# Design review: a minibinder for restriction endonuclease subunit S

The target was restriction endonuclease subunit S from Enterobacteriaceae.

Target sequence: MSCRYLKIEDFCSTGSGGTPSRAKPEYYEGGDIPWIKSGDLKDSKIYEANEYITAAGLENSSAKIVEKDSILIAMYGATVGRLAILGINAATNQAICNIRPEKTIAD

Starting binder sequence: QLIEIDVTMDSLGFAKDYEIAYRDANGEDGFLPPDEDDEEGLPPPEEARRAFLSAPNHDETRRKLRRILLDFLLR

Computed backbone of the complex, before any changes:
């Protein structure tokens, strides 16, 4: 009887996010980049964000665009362990780990 | 054939990604502010790891994540 053990890193890529400085309104006002926070994760698919950041906010923080269909999971805090799947491309805050499957067994 | 997927914080990128975020939050004169929906600041990596591994929903989270990843792997 054999068992195959896989780590997430064996077939997925992962990353984290960031929070643009709240002291800089230009990182938020007028922004059109969806920015997902750990409180937004509700074990469902996400098609819209409650908050947005600007290109300046993205460029001047650890936030980065995560591709549609990535899995999001909260790493700490009151929402730790909550999941969602992105239905859009979006950035995320620092408490969220993004997981993107890249290989199947057939690959 | 039986497939097991390691979904704990120890398995992976969670730890690396969290260490990077923790360093970024603490490595400059300013710090990355916590979002209003989360606790203030980033806890040290070992504290966050313990919280994740001991969270009451941990088993449910592992089961859900494992199911999603298995569905992908077996396509």
């Amino acid at each position: 009887m054999s068992c195959r053990y896989l780590k997430i890193e064996d077939f997925c890529s992962t990353g984290s996010g960031g929070t643009p400085s709240r002291a800089k309104p230009e990182y938020y006002e007028g922004g059109d980049i969806p920015w997902i926070k750990s409180g937004d994760l509700k074990d469902s698919k996400i098609y819209e964000a409650n908050e947005y950041i600007t290109a300046a906010g993205l460029e001047n923080s650890s936030a980065k665009i995560v591709e549609k269909d990535s899995i999001l999971i909260a790493m700490y805090g009151a929402t730790v362990g909550r999941l969602a799947i992105l239905g859009i491309n979006a950035a995320t805050n620092q408490a969220i780990c993004n997981i993107r499957p890249e290989k199947t067994i057939a690959d | 054939q039986l497939i097991e997927i390691d979904v704990t914080m120890d398995s992976l990128g969670f730890a690396k990604d969290y260490e990077i975020a923790y360093r970024d939050a603490n490595g400059e004169d300013g710090f990355l502010p916590p979002d209003e929906d989360d606790e203030e600041g980033l806890p040290p990596p070992e504290e966050a790891r313990r919280a994740f591994l001991s969270a009451p929903n941990h088993d449910e989270t592992r089961r859900k994540l494992r199911r999603i990843l298995l569905d992908f792997l077996l396509r």

All structures and binding changes described here were computed predictions, not measurements.

## 1. D17V

Once D17V was made, the predicted interaction with the target was strengthened. In the binder's first helix, D17 had rested against target G15. Valine kept that contact and added target T14, S16, M75 and C97, while binder S11 gained a backbone hydrogen bond with target E9. The methionine and cysteine make this patch partly nonpolar, which probably suited a small hydrophobic side chain better than a carboxylate. D17V was carried forward.

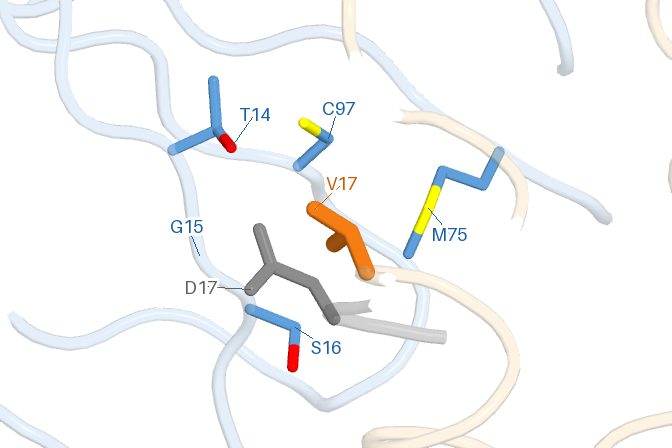
D17V beside target T14, G15, S16, M75 and C97, with the old side chain gray, the new one orange and target residues blue. Only one of the repeated predictions is pictured each time, with dashes for its possible hydrogen bonds; some don't hold up in repeat predictions, and the text doesn't count them.

## 2. D24E

Following D24E, the target was predicted to be bound less well than by the best design so far. Both acids, projecting from the first helix, hydrogen-bonded to target S62. Elsewhere, binder L12 lost target C97, and binder F52 exchanged target G81 for M75. The longer side chain may have held the same bond less comfortably, but the local contacts did not explain the decline. D24 stayed.

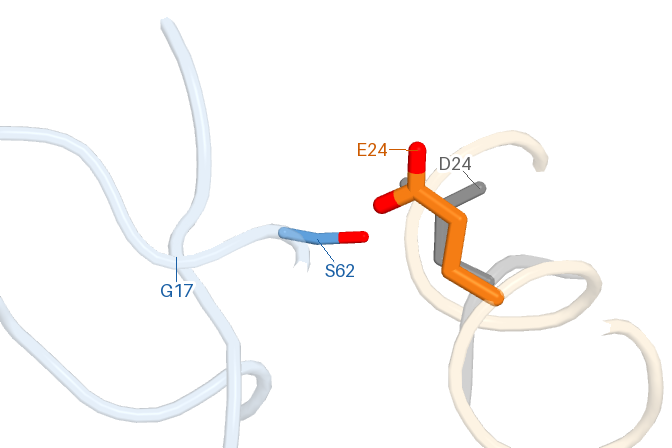
D24E with target G17 and S62.

## 3. E4F/L12M/P43W/A55I

The E4F/L12M/P43W/A55I mutant looked, as modelled, like a far worse binder than the best design so far. On the binder's strand, F4 kept the backbone hydrogen bonds but lost target C3. In the loops, M12 gave up target C97 and gained a backbone hydrogen bond to target T14, while W43 and I55 still met target Y76 and V80, respectively. The binder shifted on the target, perhaps to accommodate the added bulk. No single mutation could be blamed, and none was kept.

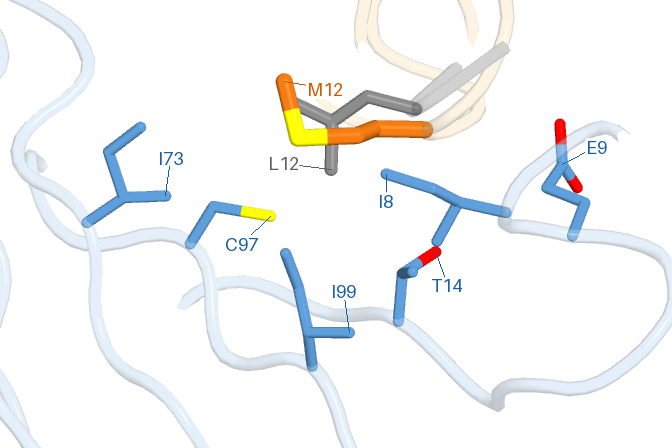
L12M with target I8, T14, C97 and I99.

## 4. Y18M

For binding to the target, Y18M was predicted to be unfavorable relative to the best design so far. Methionine lay against target M75 just as this first-helix tyrosine had, but binder I5 lost target F11, and binder S11 lost target K7 and its hydrogen bond to the target I8 backbone. The rigid ring may have helped position the preceding loop and strand. Y18 was retained.

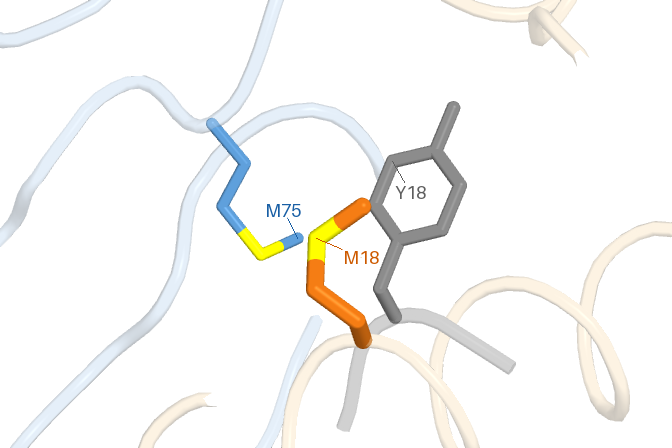
Y18M next to target M75.

## 5. L73F

When evaluated, L73F was predicted to bind far more weakly than the best design so far. Near the end of the binder's third helix, L73 had nestled among target L6, F11, T104 and I105, sharing a backbone hydrogen bond with I105. Phenylalanine touched only I105 and lost that bond. Although also hydrophobic, the flat ring apparently did not fit the space that held the branched leucine. L73F was dropped.

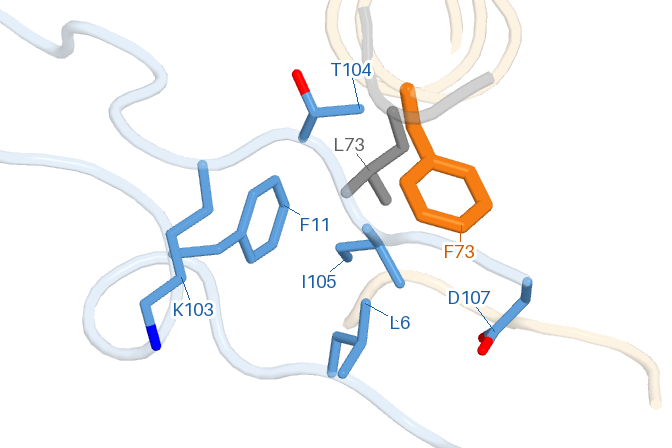
L73F with target L6, F11, T104 and I105.

## 6. D6P

Once D6P was made, the modelled interaction was weaker than that of the best design so far. Just past the binder's strand, D6 had formed a backbone hydrogen bond with target L6. Proline only grazed target Y5, L6 and I8, and binder L12 came away from target C97 and I99. With no amide hydrogen and a constrained backbone, proline probably cut the strand pairing short and disturbed the following loop. D6 stayed.

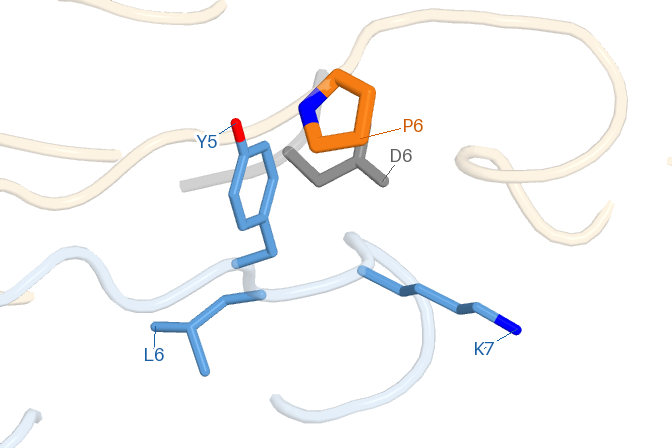
D6P alongside target Y5, L6 and K7.

## 7. E4Y/L42Y/I68W/L73P

Following E4Y/L42Y/I68W/L73P, the target was expected to be bound far less well than by the best design so far. Binder Y4 lost target C3, and loop residue Y42 lost target A95. In the third helix, W68 reached further, adding target D43, L83 and A84, but P73 made no lasting contact, and the binder moved. Replacing a well-seated leucine with helix-breaking proline was a plausible cause, though not an isolated one. All four mutations were discarded.

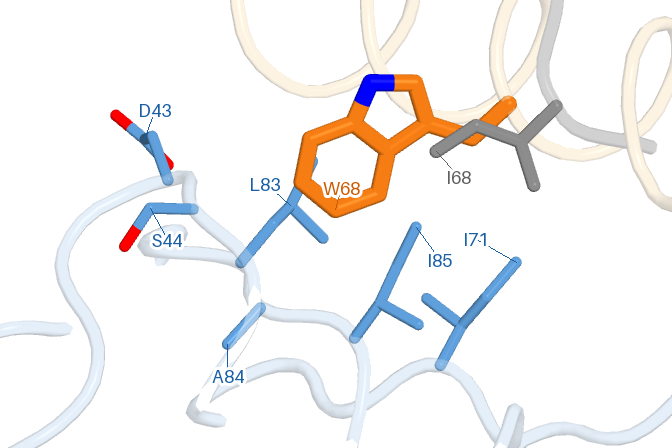
I68W with target D43, I71, L83, A84 and I85.

## 8. L32S/E47I/A51F/F72Q

The L32S/E47I/A51F/F72Q mutant looked like a much poorer binder in the prediction than the best design so far. In the third helix, F72 had spanned target P101 through T104, whereas glutamine reached only P101. In the second helix, I47 and F51 both lost their predecessors' contacts with target Y76. Loop residue S32 gave up only a faint contact with target S21. Losing the broad aromatic surface at position 72 may have mattered, but the effects could not be separated. None was carried forward.

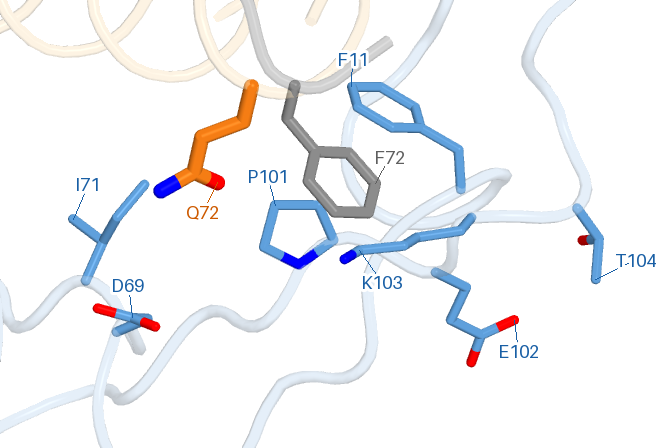
F72Q with target P101, E102, K103 and T104.

## 9. E47A

E47A had essentially no predicted effect on target binding compared with the best design so far. Alanine removed a hydrogen bond from the second helix to target Y76 and merely brushed that residue, while binder G41 gained a backbone hydrogen bond to target Q94. The lost bond was presumably either worth little or compensated. With no advantage to the change, E47 stayed.

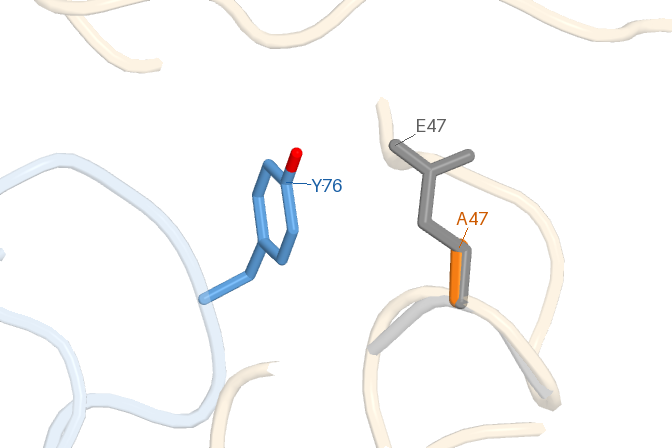
E47A near target Y76.

## 10. I3E

On evaluation, I3E was computed to bind much more weakly than the best design so far. Strand residue I3 had leaned on target I105, whereas glutamate formed a salt bridge with target R4. The binder shifted and lost the backbone hydrogen bonds from its L2 to target R4 and from its E4 to target L6. The new charge pair apparently could not replace a hydrophobic contact that helped keep the strands aligned. I3E was dropped.

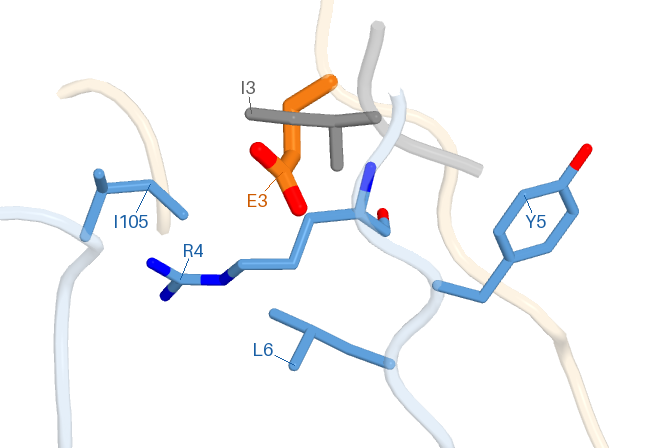
I3E with target R4, Y5, L6 and I105.

## 11. K64R

Once K64R was made, the predicted interaction was stronger than that of the best design so far. The lysine, in the binder's third helix, had only skimmed target D43 in that design. Arginine settled against D43 and formed a salt bridge, with no contact changes elsewhere. Its longer reach and broad guanidinium group probably engaged the carboxylate more readily. K64R was carried forward with D17V.

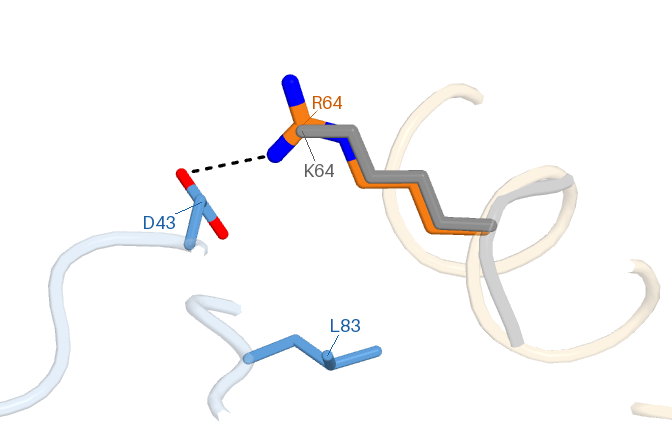
K64R with target D43 and L83.

## 12. L42P

Following L42P, the target was predicted to be bound about as well as by the best design so far. This loop position exchanged target Q94 and A95 for Y76. Binder Y18 and F52 gained contacts with target Y76 and M75, respectively, while binder E39 and E47 lost hydrogen bonds. The gains and losses seemed to cancel, suggesting an adaptable loop. L42 was retained.

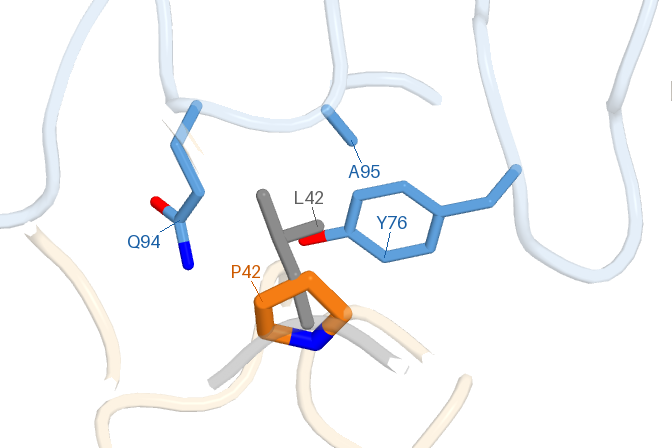
L42P with target Y76, Q94 and A95.

## 13. D24E

The D24E mutant, this time including K64R, looked like a worse binder than the best design so far when modelled. Glutamate again preserved the hydrogen bond to target S62, but the losses elsewhere differed: binder D6 left target Y5, and binder E39 lost its backbone bond to target Q94. The repeat suggested a preference for the shorter acid, though the contacts offered no clear mechanism. D24 stayed.

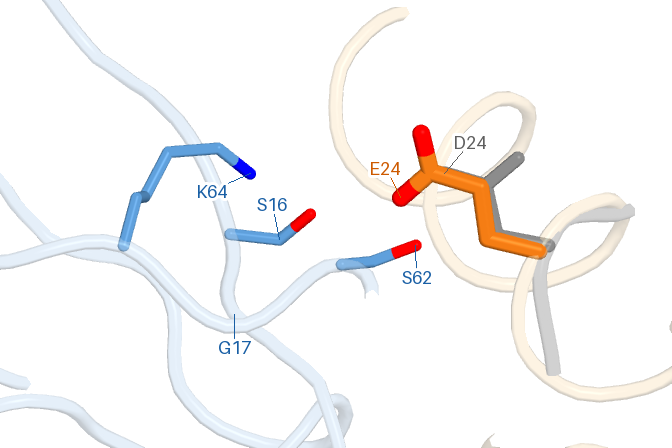
D24E with target residues S16, G17, S62 and K64.

## 14. L12K/D38I/A48I/F72V

Against the best design so far, L12K/D38I/A48I/F72V was predicted to be highly unfavorable. The mutant could not be placed reliably on the target, so its contacts were unknown. Previously, binder L12 had touched target I8, C97 and I99, and binder F72 had covered target P101 through T104, while binder D38 and A48 had made little or no contact. A charge in a hydrophobic patch and a smaller side chain at position 72 were both plausible but unproven causes. The set was discarded.

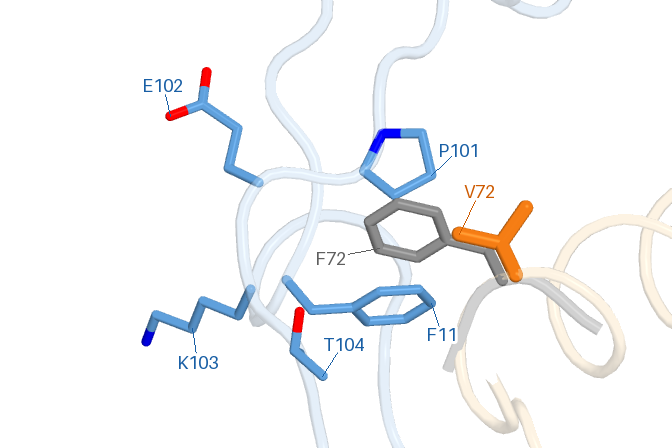
F72V with target F11 and P101 through T104.

## 15. G41V

When evaluated, G41V was expected to bind about as strongly as the best design so far. The loop glycine's backbone hydrogen bond to target Q94 gave way to glancing contacts with target Y76 and Q94, and binder E39 also lost its bond to Q94. These particular loop bonds therefore seemed dispensable. G41V was not adopted.

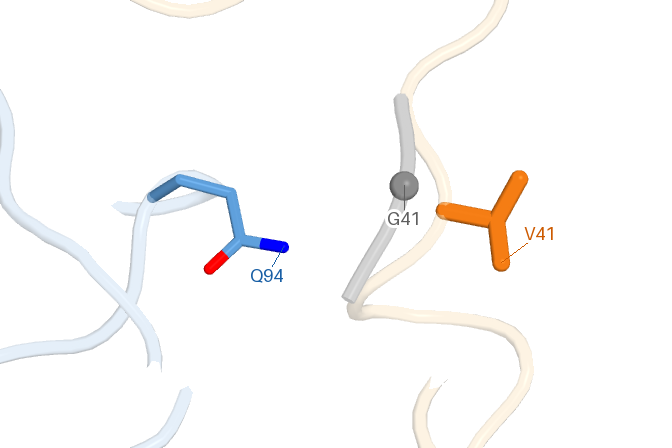
G41V near target Q94.

## 16. L2P

Once L2P was made, the modelled interaction was severely undermined relative to the best design so far. Just ahead of the strand, L2 had formed backbone hydrogen bonds with target S2 and R4. Proline, lacking an amide hydrogen, kept only the R4 bond, though it retained target C3 and added M1. Further along, binder S11 lost target K7 and I8, and binder L12 lost target C97. In this sequence context, the loosening of that loop may have mattered as much as the local change. L2P was not kept here.

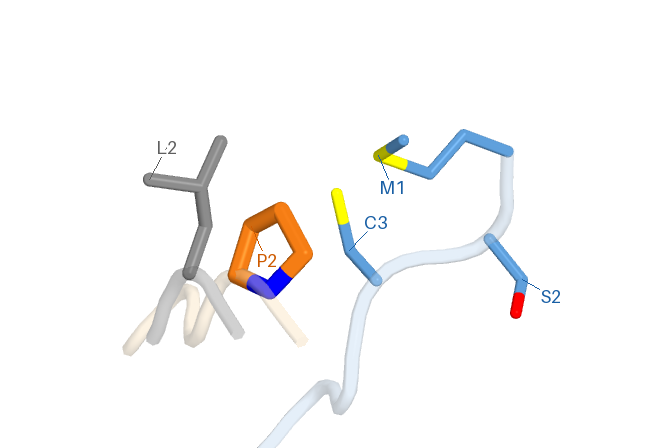
L2P with target M1, S2 and C3.

## 17. V17S

Following V17S, the target was predicted to be bound far less well than by the best design so far. Serine kept target G15 and made a backbone hydrogen bond to target S16, but surrendered target T14, M75 and C97. Both polar residues tried here, aspartate and serine, thus fared worse than valine, supporting the inference that this helix position needed nonpolar bulk. V17 stayed.

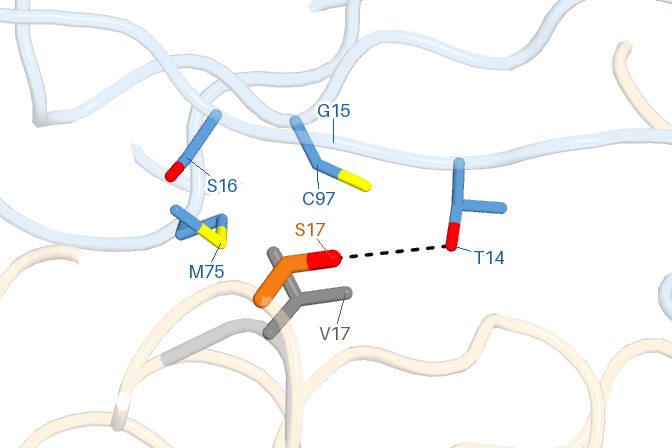
V17S with target T14, G15, S16, M75 and C97.

## 18. L73A

The L73A mutant looked, by prediction, like a worse binder than the best design so far. Alanine held the contact and backbone hydrogen bond with target I105 but no longer reached target L6, F11 or T104. The penalty was milder than that of L73F, suggesting that underfilling this pocket cost less than a ring that also displaced the backbone bond. L73 was retained.

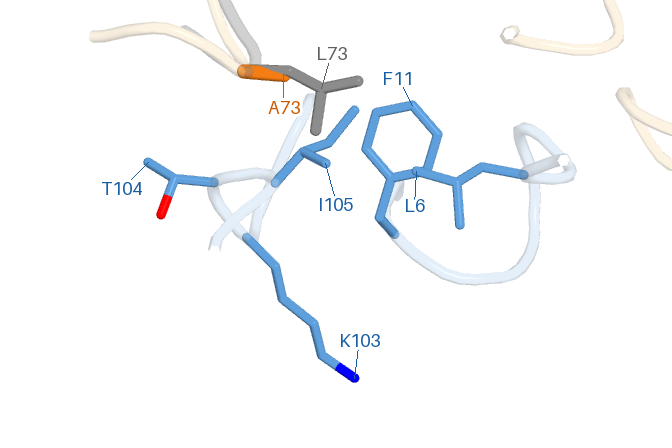
L73A with target L6, F11, T104 and I105.

## 19. L2P/I5V/K16R/E40G

For target binding, L2P/I5V/K16R/E40G was predicted to be favorable compared with the best design so far. In the first helix, K16 had lacked a stable partner, whereas arginine formed a salt bridge with target E9 and a hydrogen bond to target T14. Loop residue G40 replaced glutamate's marginal contacts with a backbone hydrogen bond to target Q94, and strand residue V5 kept target F11. Binder P2 again lost the bond to target S2 and gained target M1.

Because L2P alone had been very unfavorable, its companions apparently offset or removed its cost. R16 was a likely contributor, but no mutant isolated it. All four mutations were kept.

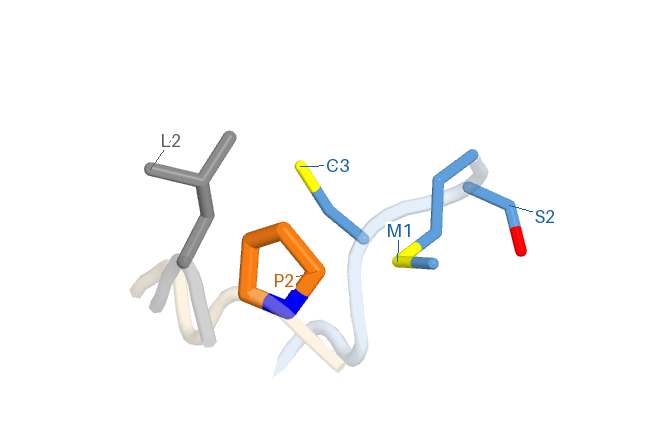
L2P in the combined mutant, with target M1, S2 and C3.

## The resulting design

The best design overall carried L2P/I5V/K16R/D17V/E40G/K64R. It was predicted to bind far better than the starting design, and its interface was modelled with confidence.

Final binder sequence: QPIEVDVTMDSLGFARVYEIAYRDANGEDGFLPPDEDDEGGLPPPEEARRAFLSAPNHDETRRRLRRILLDFLLR

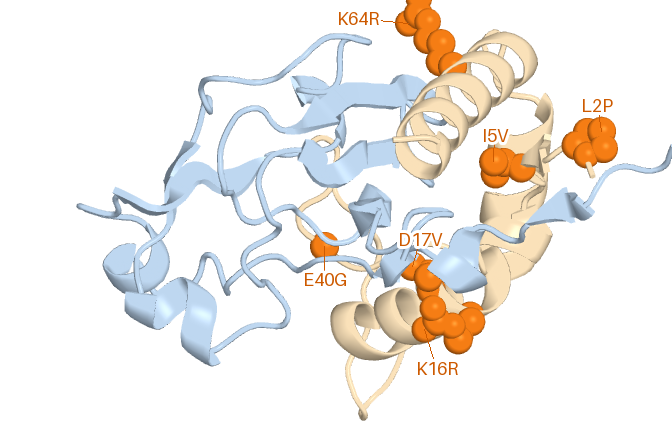
The final complex, with the target pale blue, the binder pale orange and side chains that differ from the start as orange spheres.

## What this target wants from a binder

The predictions favored an N-terminal strand paired with the backbone of target R4 and L6, supported by hydrophobic side chains at binder positions 3 and 5. They also favored closely fitted nonpolar residues in the helices, especially V17 beside target T14, G15 and M75, and L73 among target L6, F11, T104 and I105. Binder L12, F52, L65, I68, L69 and F72 extended that hydrophobic surface, though none was tested alone.

Among polar contacts, the predictions favored arginine at binder position 64 facing target D43, aspartate at 24 facing target S62 and, less certainly, arginine at 16 facing target E9. Tyrosine was preferred to methionine at 18, while positions 41, 42 and 47 tolerated the single mutations tried.

The changes to avoid, by these predictions, were polar replacements at binder positions 3 and 17, a bulkier or smaller residue at 73, a longer acid at 24 and proline at 6. Proline at 2 was acceptable only alongside other mutations. At positions 3 and 17, a new salt bridge or hydrogen bond did not make up for lost hydrophobic contact.